# Fitting a nanobody to an anti-anti-sigma factor

The nanobody studied here covers two neighbouring loops, and the strands and helix beside them, on an anti-anti-sigma factor from Alphaproteobacteria. All structures and effects on binding come from computation, and none has been measured.

Target sequence: MIRLEESFLRVVMWLPESFDFRLRREFLMIYQNRPPETFYKIDFRAVTSIDSSALGMLLLMRSYCGEGNARIRLVHCNERIRKILKTALFDEYFDMT

Starting nanobody: QVQLQESGGGLVQAGGSLRLSCAASGTTVSIYDMGWYRQAPGKEREFVATILSSGRIHYADSVKGRFTISRDNAKNTVYLQMNSLKPEDTAVYYCAVARRRDDGTAYWGQGTQVTVSS

Residues are numbered sequentially along each chain, without an antibody numbering scheme. One target loop presents F8 and L9, with F8 surrounded by the nanobody's D33, Y37, A96, A98, A106 and W108. The other presents P35, P36 and E37, mainly to CDR2. Each step mutates the best design so far.

## CDR1, CDR3 and the target's F8 loop

Step 1 combines D33K, R101L and G104N, and predicted binding is weaker. Originally, D33 rests against target F8, R101 hydrogen-bonds to the backbone of target E37, and G104 grazes target R10. Losing that bond may matter, but the variant cannot be placed reliably, so the cause stays open.

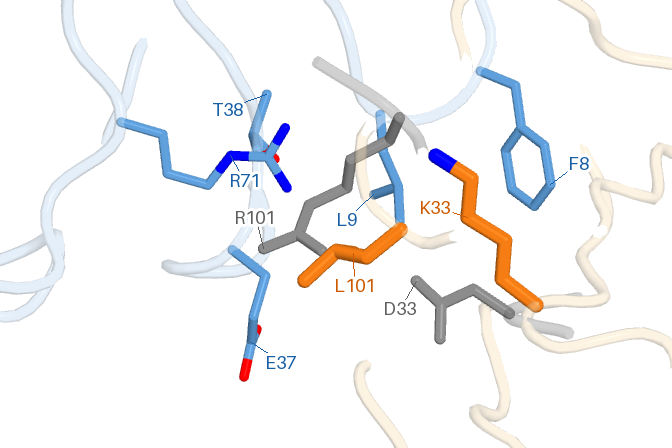
R101L and D33K near target F8, L9, E37 and R71, with old side chains in gray, new ones in orange and target residues in blue. The close-ups each come from a single predicted structure, whose polar contacts are dashed; the text goes by what most predictions agree on, which may be fewer bonds.

Step 2, A98G in CDR3, comes out ahead in the prediction and is kept. The alanine presses against target F8, whereas glycine hardly reaches it. Elsewhere, framework F47 gains contact with target R34, and D61 makes a backbone hydrogen bond to target N33. Removing a methyl group probably gives the ring room and lets the nanobody settle.

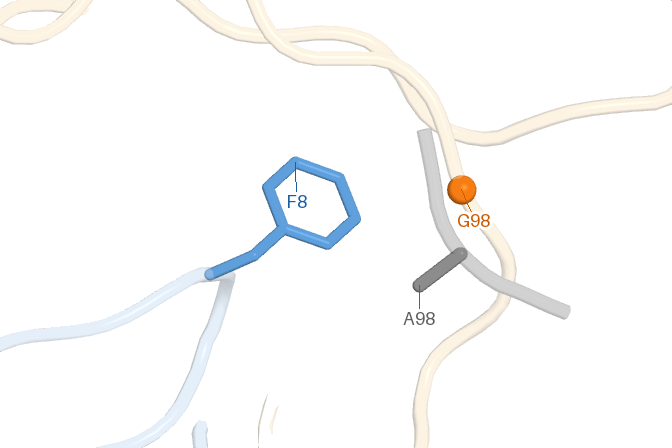
A98G beside target F8.

## CDR2, CDR3 and the target's P35–E37 loop

In step 3, L52R with R99N is predicted to be harmful. L52 lies against target E37, and arginine adds a salt bridge to it and a contact with target L9. Nanobody position 99 loses its faint contact with target F8. A new salt bridge evidently does not guarantee a gain, though either mutation could be responsible.

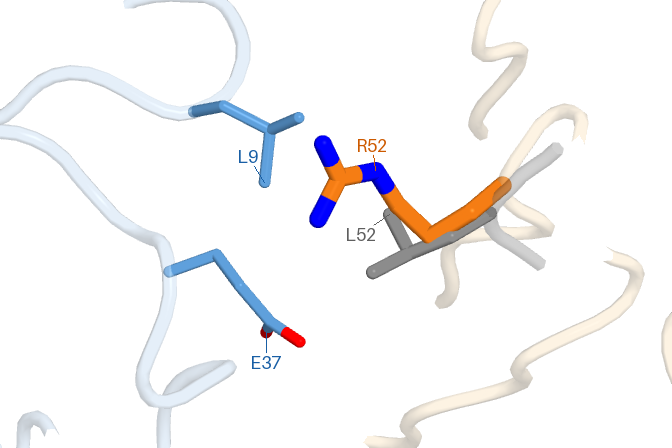
L52R with target L9 and E37.

Step 4 introduces H58V, V97L and D103I, and falls behind in the prediction. H58 covers target P35 and P36, while valine meets R34 and P35 instead. L97 stays marginal to target F8, and I103 reaches target F39, but neighbouring D102 loses its backbone hydrogen bond to target R10. The added hydrophobic contact may not repay these rearrangements.

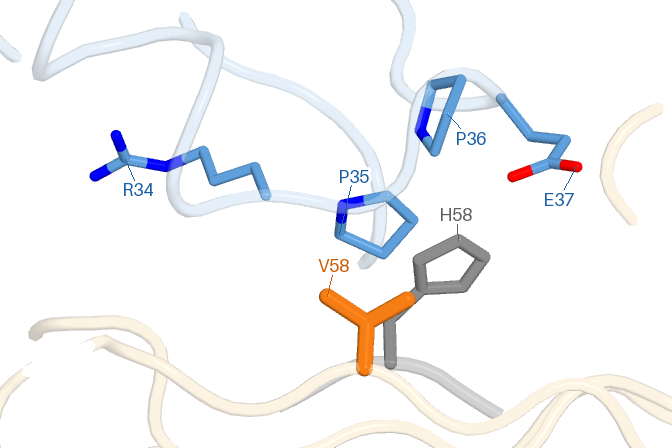
H58V alongside target R34, P35, P36 and E37.

With T50M, H58I and R100L in step 5, predicted binding is much weaker. Beforehand, T50 and H58 both meet target P35, and R100 lies along target L9 and E37. Reshaping two neighbours of one rigid proline could spoil the fit, but there is no trustworthy model of the variant complex to confirm it.

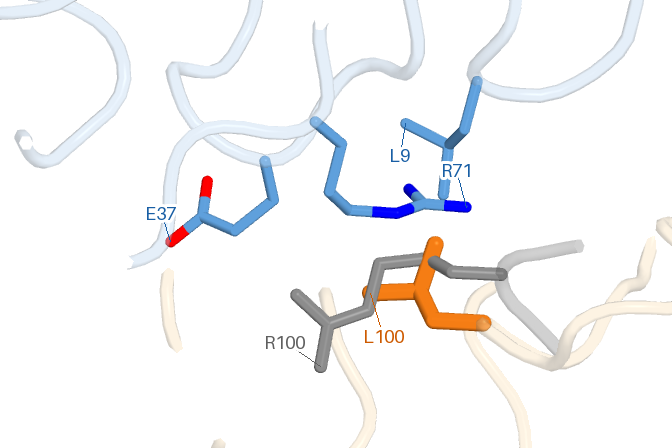
R100L, with the variant overlaid on the earlier design's pose, near target L9, E37 and R71.

Step 6 pairs M34A with R100I and is predicted to be beneficial, so both join A98G. Isoleucine retains the arginine's contacts with target L9 and E37, and adds contact and a backbone hydrogen bond with target R71. Removing a positive charge plausibly eases the approach to that arginine. Nanobody position 34 only skims target F8 either way, though an indirect contribution is possible.

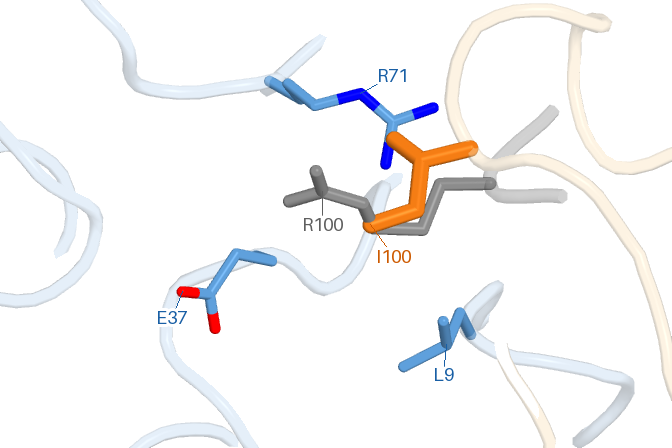
R100I among target L9, E37 and R71.

## Around target F8 and E37

Step 7, D33Y, is predicted to be neutral and is not carried forward. Aspartate contacts target F8, and the larger tyrosine also reaches L9. Meanwhile, nanobody T50 loses target L9, and L52 trades target E37 for P35. The gains and losses seem to cancel.

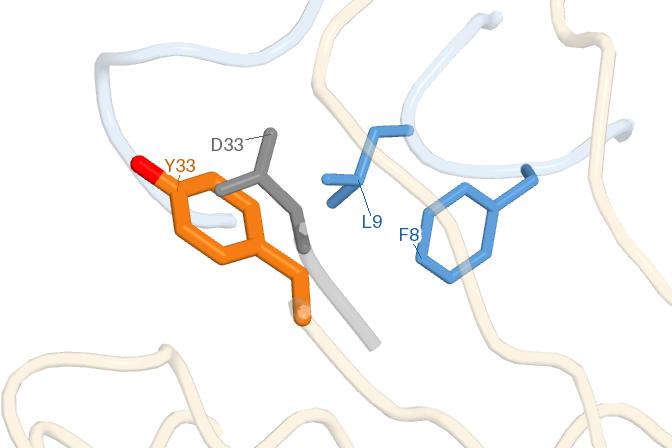
D33Y next to target F8 and L9.

Step 8, G35L in CDR1, is predicted to be highly damaging. Glycine leaves space beside target F8, and leucine meets the ring directly. The nanobody shifts, and its Y37 loses contact with target E6 and S7, including a hydrogen bond to the S7 backbone. Leucine appears too bulky here.

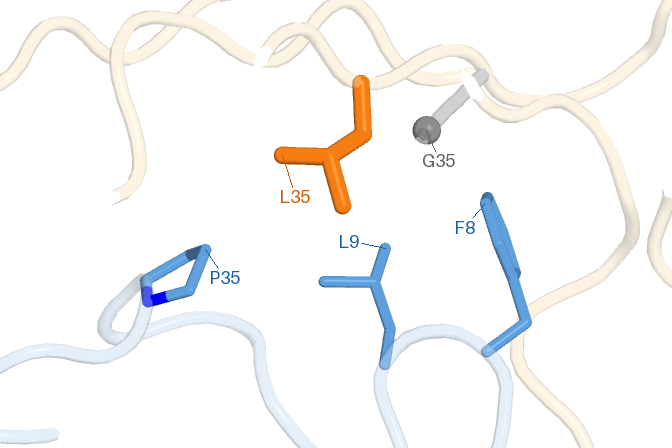
G35L with target F8, L9 and P35.

Step 9 makes L52E and comes out far behind in the prediction. Leucine's contact with target E37 gives way to two negative charges close together. Repulsion between the carboxylates is the likely cause, and no accompanying mutation clouds the result.

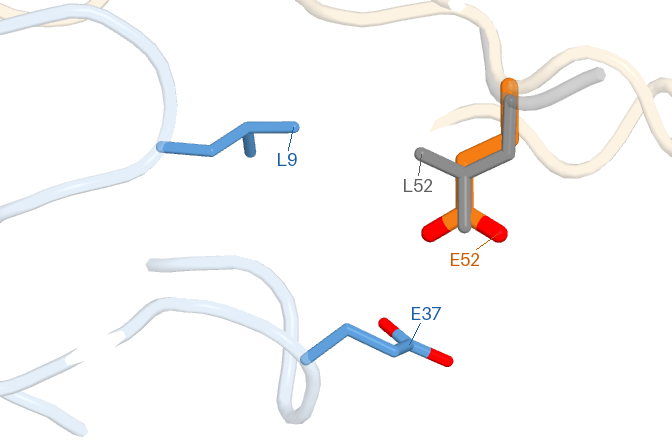
L52E near target L9 and E37.

Step 10, the reversal G98A, makes predicted binding much weaker. The restored methyl group meets target F8 again, while framework Y37 loses target E6 and S7, and F47 loses target R34. A new salt bridge from nanobody D33 to target R71 does not compensate. As in step 2, space at position 98 seems to help the framework sit closely.

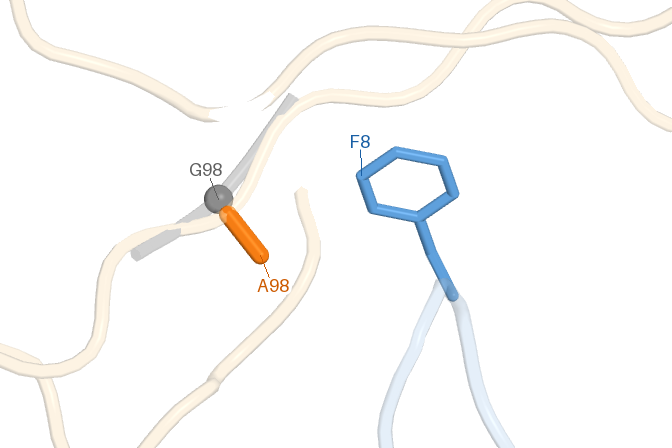
G98A beside target F8, with the old nanobody overlaid on the new pose.

In step 11, T50V, R56K and A106T together are predicted to be deleterious. T50 contacts target L9, and valine adds F8 and P35. K56 preserves the salt bridge to target E37, and T106 still meets target F8. These local contacts do not explain the decline, although the framework does lose contacts with target N33 and R34.

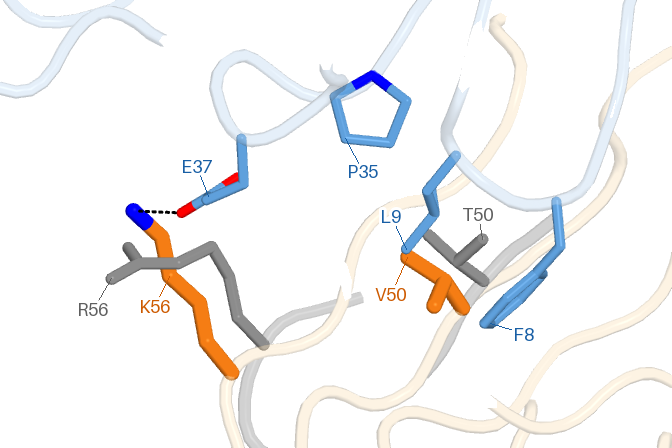
T50V and R56K with target F8, L9, P35 and E37.

Step 12 brings A34M, I100V and A106F, and comes out behind in the prediction. The shorter V100 keeps target L9 but loses E37 and R71, hydrogen bond included. F106 adds target S7 to its F8 contact, and M34 remains peripheral. Reduced reach at nanobody position 100 is a plausible cause, though it is not isolated.

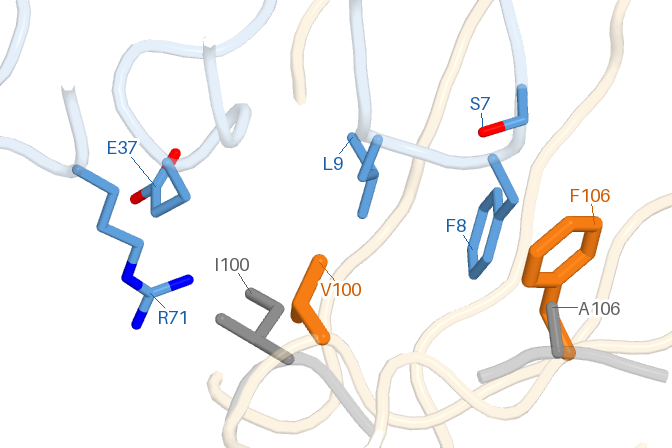
I100V and A106F with target S7, F8, L9, E37 and R71.

For A34W with G98H in step 13, predicted binding is far weaker. Both small residues only brush target F8, and their bulky replacements yield no dependable binding geometry. Crowding at nanobody position 98 would fit the alanine result, while tryptophan might also disturb the nanobody's core.

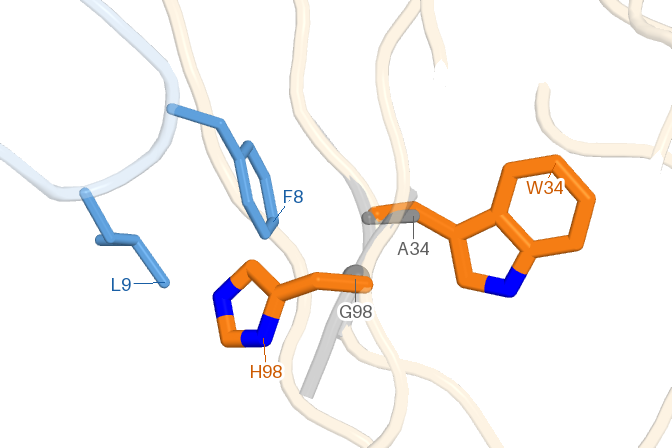
G98H and A34W near target F8 and L9, with the variant overlaid on the earlier design's pose.

Step 14, A96D, is predicted to be severely harmful. The alanine offers target F8 a small nonpolar surface. The variant's position on the target is uncertain, but burying a carboxylate against a phenyl ring would be expected to cost hydration with little in return.

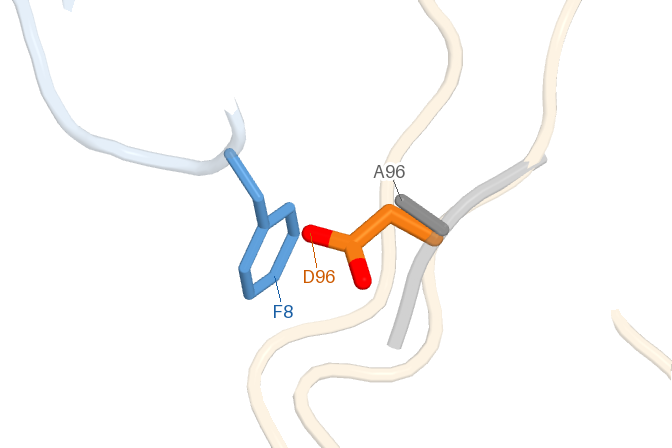
A96D beside target F8, with the variant superimposed on the earlier design's pose.

## From the two loops to target R10 and F39

Step 15 combines G35S, L52F and R101T, and predicted binding is stronger, so all three enter the best design so far. Serine meets target F8 more fully than glycine does, without leucine's bulk. F52 keeps target E37 and adds P35, and aromatic rings often pair well with proline. R101 has no stable partner by this stage, and threonine just grazes target F39.

Next to it, nanobody D102 gains a salt bridge to target R73, a backbone hydrogen bond to target R10 and contact with target F39, while I100 loses its hydrogen bond to target R71. No single mutation can be given the credit.

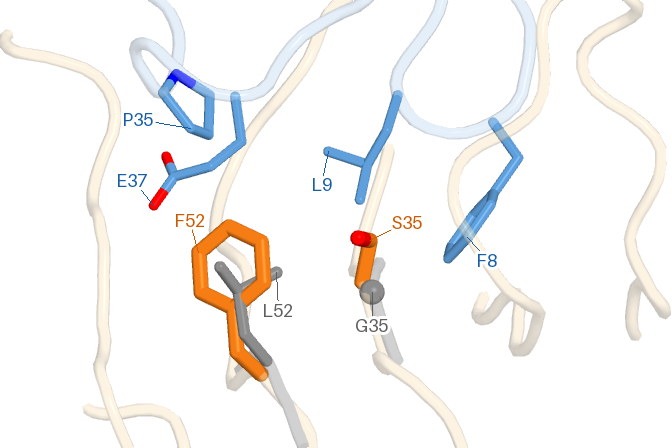
L52F and G35S with target F8, L9, P35 and E37.

Step 16, F52D with V97Y, is predicted to be strongly deleterious. Aspartate gives up the ring's contacts with target P35 and E37, and nanobody H58 loses a hydrogen bond to the backbone of target R34. Y97, like valine, scarcely meets target F8. The result echoes L52E, although the tyrosine may contribute.

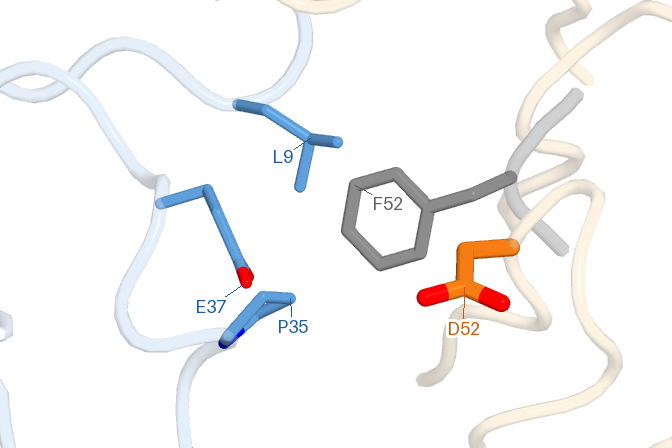
F52D near target L9, P35 and E37.

In step 17, G104L weakens predicted binding. Glycine lightly touches target S7, F8 and R10, and leucine merely skims the latter two. Nanobody D102 also loses contact with target F39. Glycine may permit a CDR3 shape that larger residues hinder.

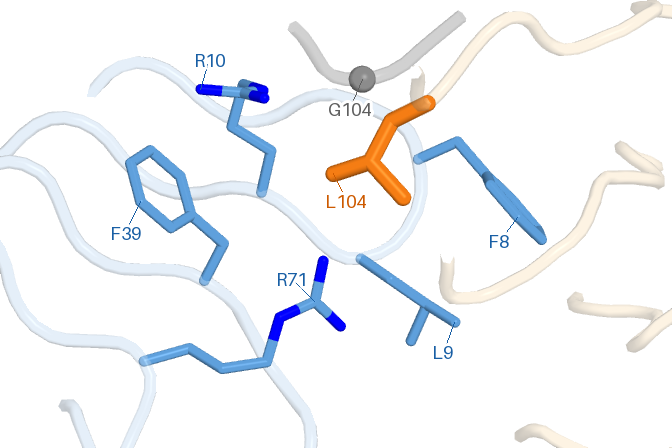
G104L near target F8, R10 and F39, with the old nanobody overlaid on the new pose.

## The whole interface

The best design overall comes from step 15 and carries M34A, G35S, L52F, A98G, R100I and R101T. Its predicted binding is much stronger than the starting nanobody's, and its interface is modelled with moderate confidence.

Final nanobody: QVQLQESGGGLVQAGGSLRLSCAASGTTVSIYDASWYRQAPGKEREFVATIFSSGRIHYADSVKGRFTISRDNAKNTVYLQMNSLKPEDTAVYYCAVGRITDDGTAYWGQGTQVTVSS

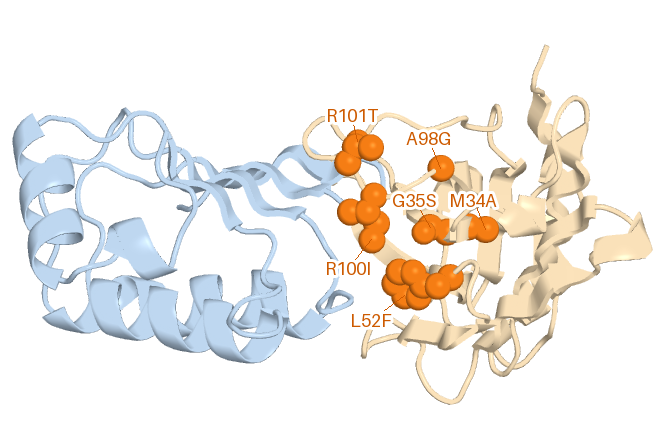
The final complex, with the target in pale blue, the nanobody in pale orange and side chains that differ from the start as orange spheres.

The predictions favor a roomy, largely nonpolar pocket for target F8. The nanobody builds it from aromatic Y37 and W108, small A96 and A106, glycine at 98, and glycine or serine at 35. Its Y37 also hydrogen-bonds to the backbone of target S7 and L9.

At the target's P35–E37 loop, they favor a hydrophobic residue at nanobody position 52, with F47 and H58 against the proline and positive R56 paired with the glutamate. In CDR3, the favored design has isoleucine at 100 spanning target L9, E37 and R71, and aspartate at 102 facing target R73. Support for S35, F52 and I100 comes only from combined mutations.

The changes to avoid in the nanobody, according to the predictions, are a negative charge at 52 or 96, leucine's bulk at 35 or 104, and even a methyl group at 98.